# Fitting a minibinder to a glycerol-3-phosphate responsive antiterminator

A surface that mixes hydrocarbon with charge poses a chemical problem: a binder must bury the greasy parts without leaving polar groups stripped of water and unpartnered. Here that surface belonged to the glycerol-3-phosphate responsive antiterminator of Clostridium luticellarii, where leucine, isoleucine, proline and phenylalanine lay among arginines. The binder had 64 residues and three helices.

Target sequence: MFKEFTIIPSVRNLKNFDSALASISKVILLSEVHVGSLRSLVKRCHDNDKIALVNMDLVGGLATDKIGIKLLKNLFRVNGIISSNSINVNMAKMTALYAIQRFFLIDSRGFDSGLRALENTRSDAIEVLPGPLATRFKEKITKVRNVPLLGGGFITDKCTVSEIYKSGFMGLTTSKKDLWNDYGYLKQNK

Starting binder: SEEDKKELKEMKRKMMKLMRKIARGDFDDDDDEDEEELFRELRRMFRELKREFGDDEDFKDFMF

A model of the two together, with the target as the first chain:
Amino acid sequence: MFKEFTIIPSVRNLKNFDSALASISKVILLSEVHVGSLRSLVKRCHDNDKIALVNMDLVGGLATDKIGIKLLKNLFRVNGIISSNSINVNMAKMTALYAIQRFFLIDSRGFDSGLRALENTRSDAIEVLPGPLATRFKEKITKVRNVPLLGGGFITDKCTVSEIYKSGFMGLTTSKKDLWNDYGYLKQNK
Amino acid sequence: SEEDKKELKEMKRKMMKLMRKIARGDFDDDDDEDEEELFRELRRMFRELKREFGDDEDFKDFMF
């Protein structure tokens, strides 16, 4: 799915969707949507040569189970999903959707509990939240599950983006439009 | 309200400062905090932020 470091527009507000479609990114995350609009949003992604990811935990009107996952793939035609629920990530992976496990570092159950849950997850990638902390925990996470990492959440400035890039992450998600199109500063600090 | 927006902005700033401190790993003998206590504080701040501002669009944008 990703050939190079990718800043993924995370779109909650539809007024920002046109900006995401116009961005240089090949991938868009639909981070809070409803079943009534999902098919048209995905079609618009595909019509603009974009891969469509959806946060399946935040799709209004969709059951988060086997049937819901089949609908995401076959009716709504999403390319992949992000979820914090490892059961749904595993099911999406088995359904040939690109499956991203959300891993929240400051979960109320603590970091070690989260790592143990990760051992039972089969995903194509892990999105580590909050983004400003993600790089510090890269080694611990990859020892448990050696897959590509994305940074996610709380990413609002170029400094954070640069640190995630330098750390060898596959990419990051951000709702901050100002970050979607300017990659030039990253290559100067290889 | 305007007061709520100021409070949200301040809480976000404090969380960002704490996260950067943890990410650097700069702890010395004169620092009263250890890493586990900083994580507990960050979790507490996040729970309070979500409880008070969970439906706020700025908060949701900050999260994602």
């Amino acid at each position: 799915m990703f050939k190079e470091f990718t800043i993924i527009p995370s779109v909650r507000n539809l007024k920002n969707f046109d900006s995401a479609l116009a961005s240089i990114s090949k991938v868009i995350l639909l981070s809070e949507v409803h079943v009534g609009s999902l098919r048209s949003l995905v079609k618009r992604c595909h019509d603009n040569d974009k891969i469509a990811l959806v946060n399946m935990d935040l799709v209004g009107g969709l059951a988060t189970d086997k049937i819901g996952i089949k609908l995401l793939k076959n009716l709504f035609r999403v390319n992949g999903i992000i979820s914090s629920n490892s059961i749904n990530v595993n099911m999406a992976k088995m359904t040939a959707l690109y499956a991203i496990q959300r891993f929240f570092l400051i979960d109320s159950r603590g970091f070690d509990s989260g790592l143990r849950a990760l051992e039972n997850t089969r995903s194509d990638a892990i999105e580590v939240l909050p983004g400003p902390l993600a790089t510090r925990f890269k080694e611990k996470i990859t020892k448990v599950r050696n897959v590509p990492l994305l940074g996610g959440g709380f990413i609002t400035d170029k400094c954070t983006v640069s640190e995630i890039y330098k750390s060898g992450f596959m990419g990051l998600t951000t709702s901050k439009k100002d970050l979607w199109n300017d990659y030039g500063y990253l290559k100067q600090n290889k | 309200s305007e007061e709520d927006k100021k409070e949200l902005k301040e809480m976000k700033r404090k969380m960002m400062k704490l996260m950067r401190k943890i990410a650097r790993g700069d702890f010395d003998d004169d620092d009263d905090e250890d890493e586990e206590e900083l994580f507990r504080e960050l979790r507490r701040m996040f729970r309070e932020l979500k409880r008070e501002f969970g439906d706020d669009e700025d908060f949701k944008d900050f999260m994602f």

All structures and binding outcomes below were computed, not measured. Each variant was made from, and compared with, the best design so far.

## Leu42→Lys

All told, the Leu42→Lys variant was predicted to bind far more weakly, and it was dropped. In binder helix 2, leucine had rested against the target's Ile106; with lysine, no reliable complex emerged. A charge was probably too costly beside that hydrocarbon side chain.

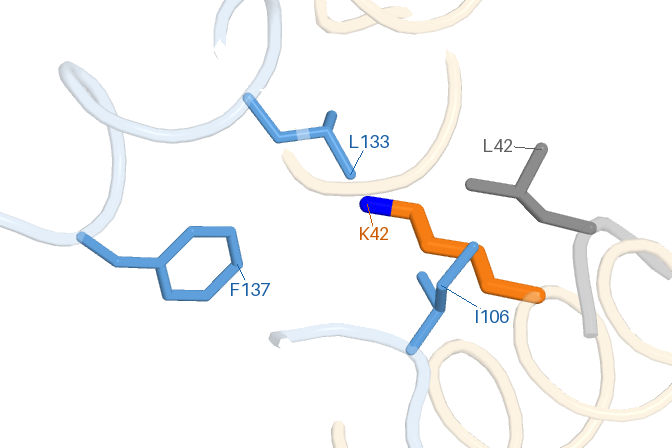
Leu42→Lys laid onto the earlier pose near target Ile106, Leu133 and Phe137, with the old side chain gray, the new one orange and target residues blue. Dashes in these pictures mark polar contacts in a single prediction; only those that persist from model to model count as bonds in the text.

## Glu35→Phe

Glu35→Phe appeared to improve predicted binding and was carried forward. This helix 2 position gave up a salt bridge with target Arg136 and instead lay against both Arg136 and Phe137. An aromatic ring can cover an arginine as well as another ring, which plausibly outweighed the lost ion pair. Binder Arg24 and Asp30 also gained salt bridges to target Glu163 and Lys140, respectively.

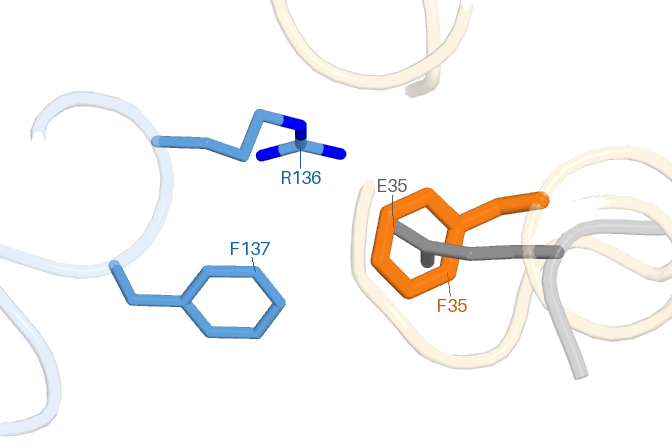
Glu35→Phe beside target Arg136 and Phe137.

## Met19→Lys

Met19→Lys yielded a much looser binder in the prediction and was set aside. From helix 1, methionine had nestled among target Pro130, Pro132, Leu133 and Phe154. The variant could not be placed with confidence, suggesting that this nonpolar patch could not accommodate a charged tip.

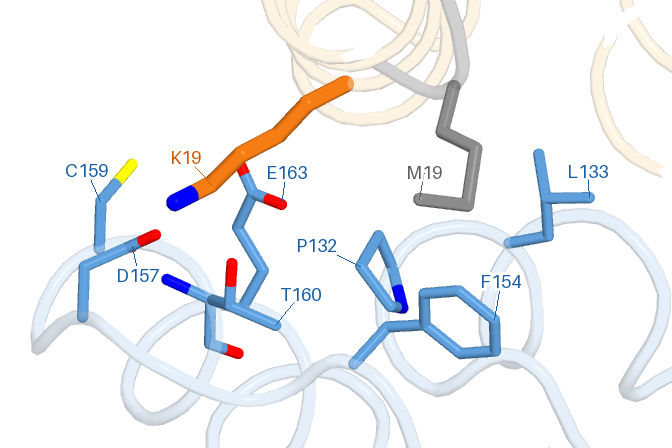
Met19→Lys laid onto the earlier pose near target Pro132, Leu133, Phe154 and Glu163.

## Phe39→Met and Phe64→Gln

With Phe39→Met and Phe64→Gln, the binder was expected to associate more readily, and both were kept. In helix 2, Phe39 had touched target Leu105, Ile106 and Phe137, whereas flexible methionine met Leu133 and Phe137. Terminal Phe64 had leaned on target Arg12, Leu58 and Arg102 and shared a backbone hydrogen bond with Ser175; glutamine only grazed that area. These contacts did not explain the gain, and neither substitution was tested alone.

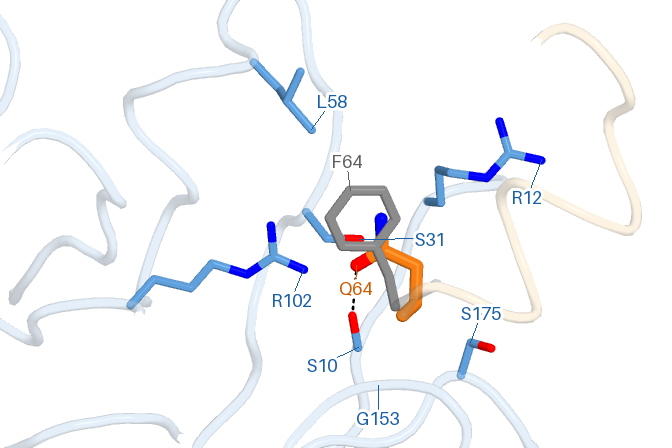
Phe64→Gln near target Arg12, Leu58, Arg102 and Ser175.

## Phe27→Tyr, Glu57→Tyr, Asp61→Tyr and Phe62→Ser

Overall, this variant was modelled as binding far more weakly and was discarded. Loop residue 27 stayed against target Arg136, but binder helix 3 lost its grip. Glu57 and Asp61 gave up their salt bridges to target Arg12, residue 62 lost its packing and backbone hydrogen bond with target Phe154, and the binder shifted. Any of these losses could have contributed.

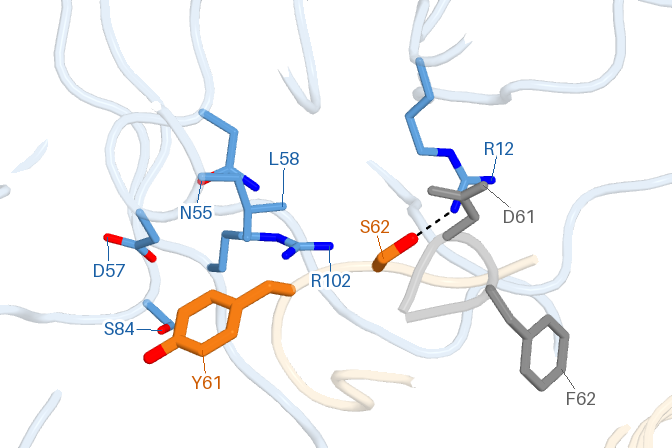
Phe62→Ser and Asp61→Tyr, with the old binder laid onto the new pose, near target Arg12, Leu58 and Arg102.

## Asp4→Arg, Glu7→Lys, Arg20→Lys and Gln64→Asn

These substitutions appeared to have little effect on predicted binding and were not kept. Binder positions 4 and 7 in helix 1 made no lasting target contact with either charge, and Lys20 preserved a salt bridge to target Asp157. Asn64 settled against target Arg12 and hydrogen-bonded to Ser175, without evident net benefit.

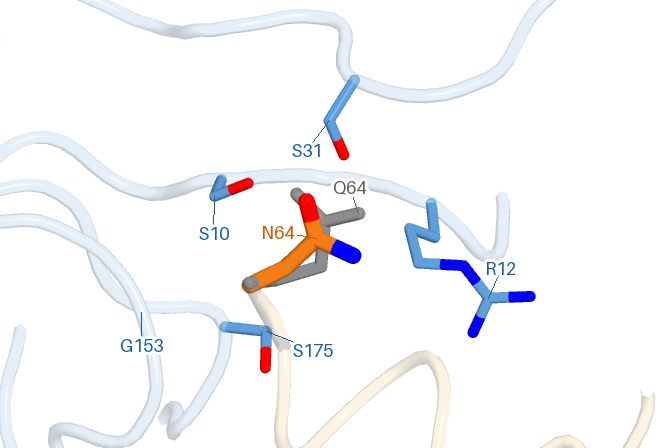
Gln64→Asn near target Arg12, Ser31 and Ser175.

## Ala23→Leu and Leu42→Tyr

Together, Ala23→Leu and Leu42→Tyr gave a much looser predicted binder and were dropped. Ala23 in helix 1 had brushed target Pro132, Thr135 and Arg136, while Leu42 had met Ile106. No dependable pose remained. Both replacements were larger, so crowding at either position was a possible cause.

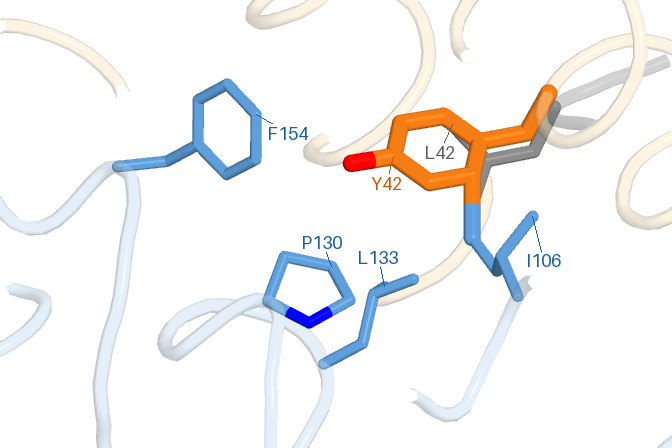
Leu42→Tyr near target Ile106, Pro130, Leu133 and Phe154.

## Phe27→Met, Phe35→Val, Asp61→Ser and Gln64→Thr

This variant was predicted to associate far less readily and was not retained. Without their rings, binder positions 27 and 35 only skimmed target Arg136, and position 35 left Phe137. Ser61 reduced a salt bridge with target Arg12 to a hydrogen bond. Thr64 gained contact with Arg12 and Ser175, apparently too little to compensate.

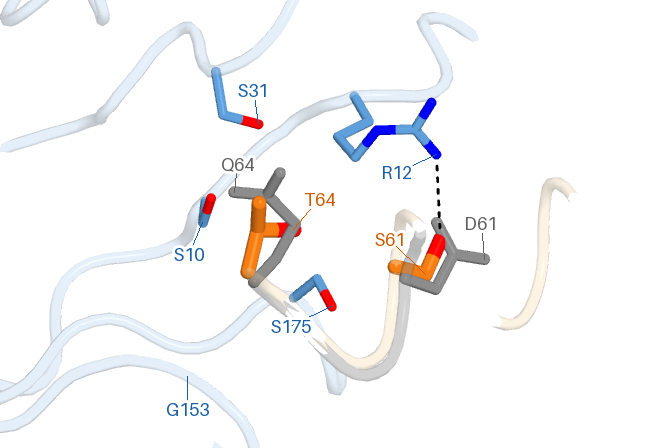
Gln64→Thr and Asp61→Ser near target Arg12 and Ser175.

## Arg24→Lys, Phe27→Leu, Glu57→Asn and Phe62→Asp

On balance, this variant was computed to bind about as well as the best design so far, which stayed unchanged. Lys24 in helix 1 lost the salt bridge to target Glu163, and Leu27 made little contact with Arg136. Asn57 still hydrogen-bonded to target Arg12, while Asp62 retained the packing and backbone bond with Phe154. Position 62 therefore seemed not to need a ring.

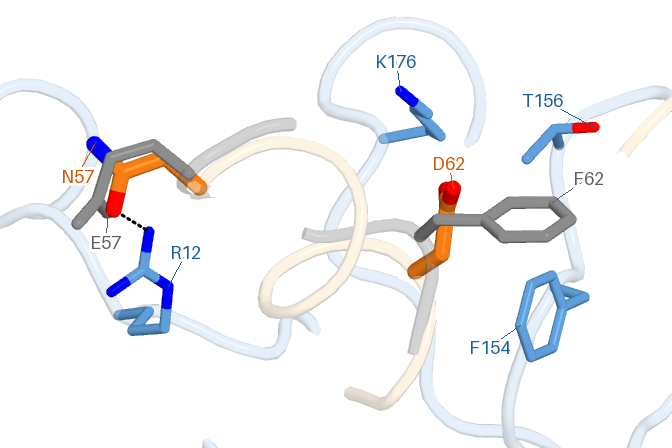
Phe62→Asp and Glu57→Asn near target Arg12, Phe154 and Thr156.

## Arg24→His, Leu42→Met, Glu57→Lys and Asp61→Ser

This set appeared to impair predicted binding severely and was discarded. His24 kept a hydrogen bond to target Glu163, but Met42 only glanced off Ile106 and Leu133. Both salt bridges to target Arg12 disappeared, and Lys57 brought a like charge nearby. Looser packing and poorer charge pairing may both have mattered.

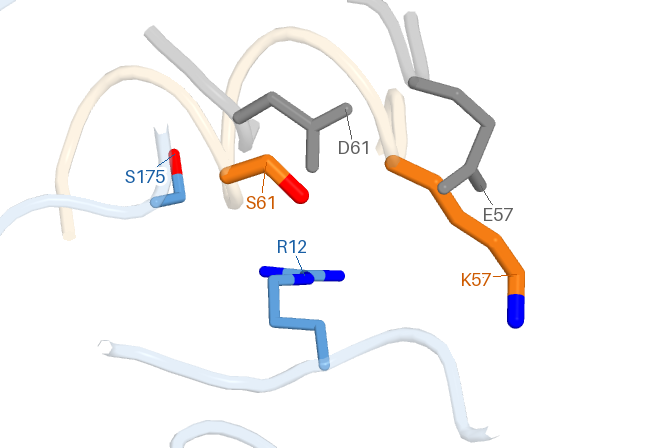
Asp61→Ser and Glu57→Lys near target Arg12 and Ser175.

## Arg20→Lys

Applied alone, Arg20→Lys yielded a binder of roughly equivalent predicted strength and was not adopted. Either positive side chain could reach from helix 1 to form a salt bridge with target Asp157.

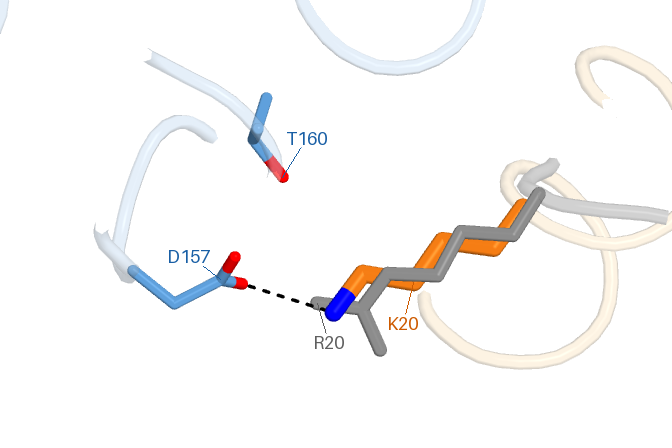
Arg20→Lys near target Asp157 and Thr160.

## Lys60→Glu

The Lys60→Glu variant was expected to associate much less readily and was dropped. Lysine in helix 3 had lain against target Arg12 despite their like charges. Glutamate paired with target Arg102 instead, the binder shifted, and Glu57 and Asp61 lost bonds to target Arg12 and Ser175, respectively. Removing an apparent repulsion seemed to have disturbed a more valuable network.

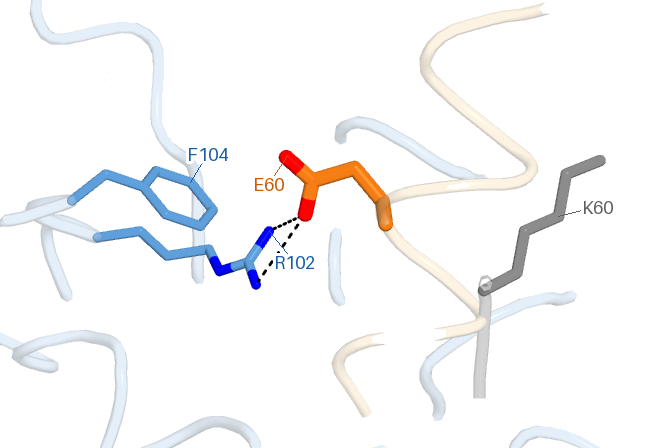
Lys60→Glu, with the old binder laid onto the new pose, near target Arg102 and Phe104.

## Met16→Val, Arg20→His, Ala23→Asn and Phe62→Leu

Taken together, these substitutions were predicted to strengthen binding, and all were carried forward. In helix 1, Val16 drew back from target Pro132, while His20 moved onto it in place of a salt bridge to Asp157. Asn23 hydrogen-bonded to target Thr135 and the Pro132 backbone and lay against Arg136. Leu62 preserved the contacts with target Phe154, and binder Lys12 newly reached Phe154 and Thr156. No single substitution could be credited.

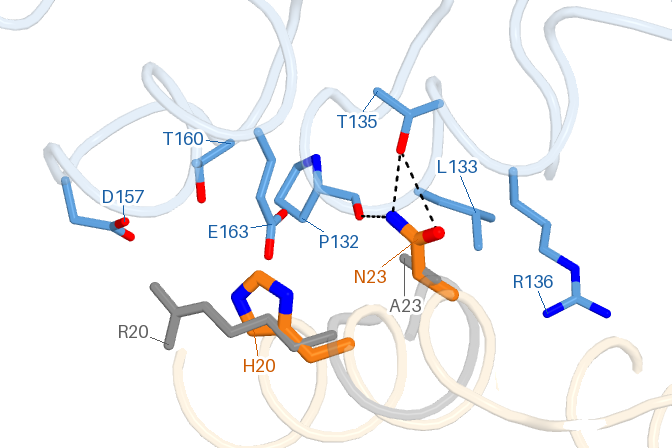
Ala23→Asn and Arg20→His near target Pro132, Thr135, Arg136 and Asp157.

## Met19→Leu

Met19→Leu appeared to impair predicted binding and was not kept. Leucine touched the same target residues as methionine, Pro130, Pro132, Leu133 and Phe154, but binder Lys12 lost its hold on Phe154 and Thr156. A branched side chain may have fitted less well, so hydrophobicity alone seemed insufficient.

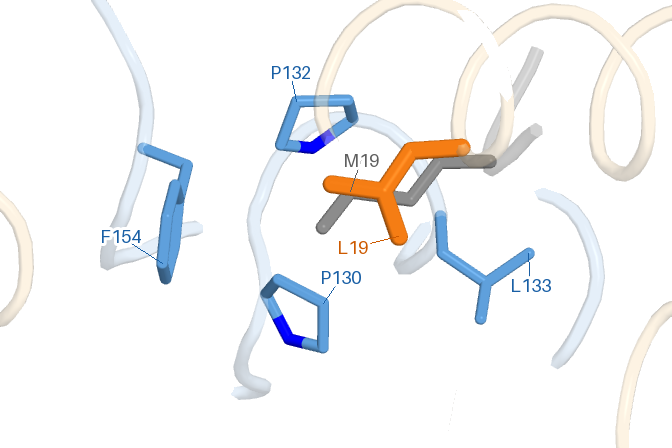
Met19→Leu among target Pro130, Pro132, Leu133 and Phe154.

## Asn23→Ala

Asn23→Ala gave a binder predicted to be about equivalent, so asparagine stayed. Alanine lost the hydrogen bonds to target Pro132, Thr135 and Arg136, while binder Val16 gained contact with target Phe154 and His20 with Thr160. Asparagine's bonds thus seemed dispensable, and unlikely to account alone for the earlier gain.

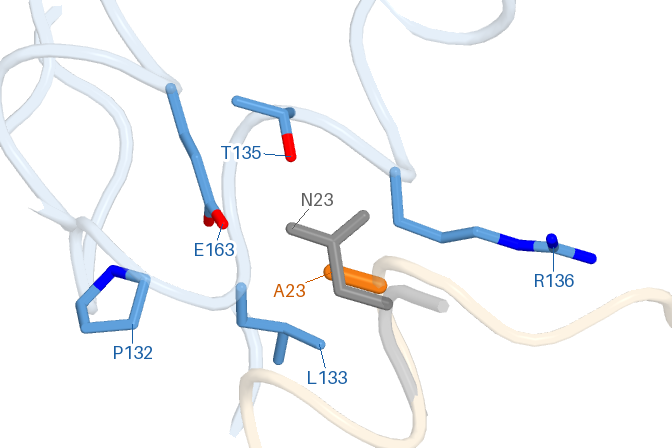
Asn23→Ala near target Pro132, Thr135 and Arg136.

## Asn23→Ser, Phe35→Gln, Arg43→Leu and Glu57→Leu

This variant was predicted to associate far less readily and was discarded. The substitutions altered the binder's contacts with target Thr135 (Asn23), Phe137 (Phe35), Ile106 (Arg43) and Arg12 (Glu57) all at once, and no credible pose was found. Losing the ring at position 35 was a plausible contributor, though not an isolated one.

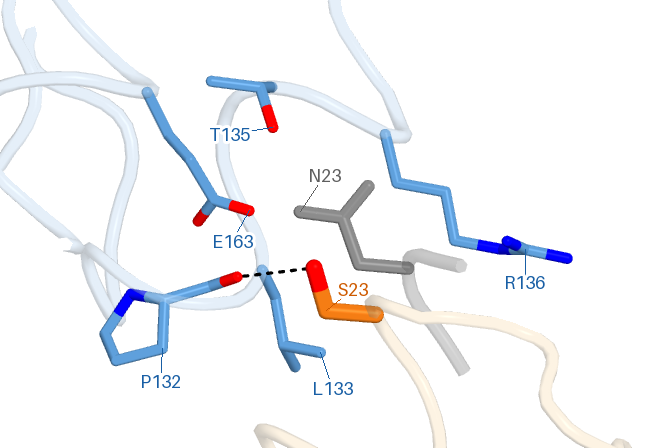
Asn23→Ser near target Pro132, Thr135 and Arg136.

## The resulting design

The best design overall carried Met16→Val, Arg20→His, Ala23→Asn, Glu35→Phe, Phe39→Met, Phe62→Leu and Phe64→Gln. It was predicted to bind far better than the starting binder, with a confidently modelled interface.

Final binder: SEEDKKELKEMKRKMVKLMHKINRGDFDDDDDEDFEELMRELRRMFRELKREFGDDEDFKDLMQ

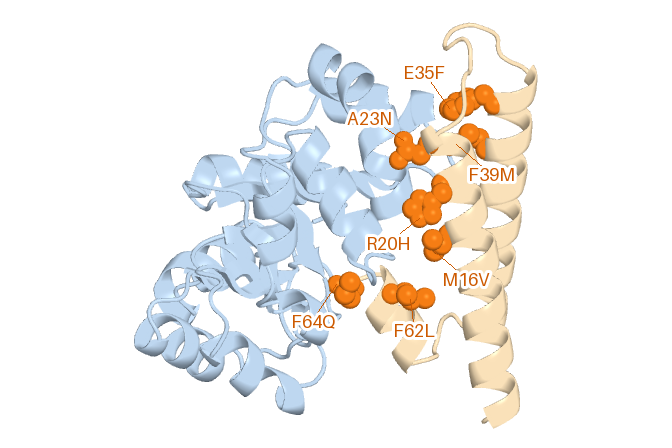
The whole final complex, with the target pale blue, the binder pale orange and side chains that differ from the start as orange spheres.

## What this target wants from a binder

The predictions favored a closely fitted nonpolar core: binder Met19 among target Pro130, Pro132, Leu133 and Phe154, Leu42 against Ile106, and Phe35 against Phe137. Binder Met39 and Phe46 extended that core, though their individual contributions were not tested. The predictions argued against lysine at binder position 19 or 42, and even against leucine at 19.

At the polar edge, they favored keeping binder Asp61 and Lys60 beside target Arg12, with a hydrogen-bonding partner such as glutamate or asparagine at 57. Evidence for positions 57 and 61 came only from combined substitutions, whereas glutamate at 60 was unfavorable by itself. Binder position 62 accepted phenylalanine, leucine or aspartate in variants that preserved its backbone bond to target Phe154.

Binder positions 4, 7, 20 and 64 appeared more forgiving, and 23 accepted alanine or asparagine. Overall, the predictions favored preserving the core's shape and the network around target Arg12 over adding hydrogen bonds or salt bridges for their own sake.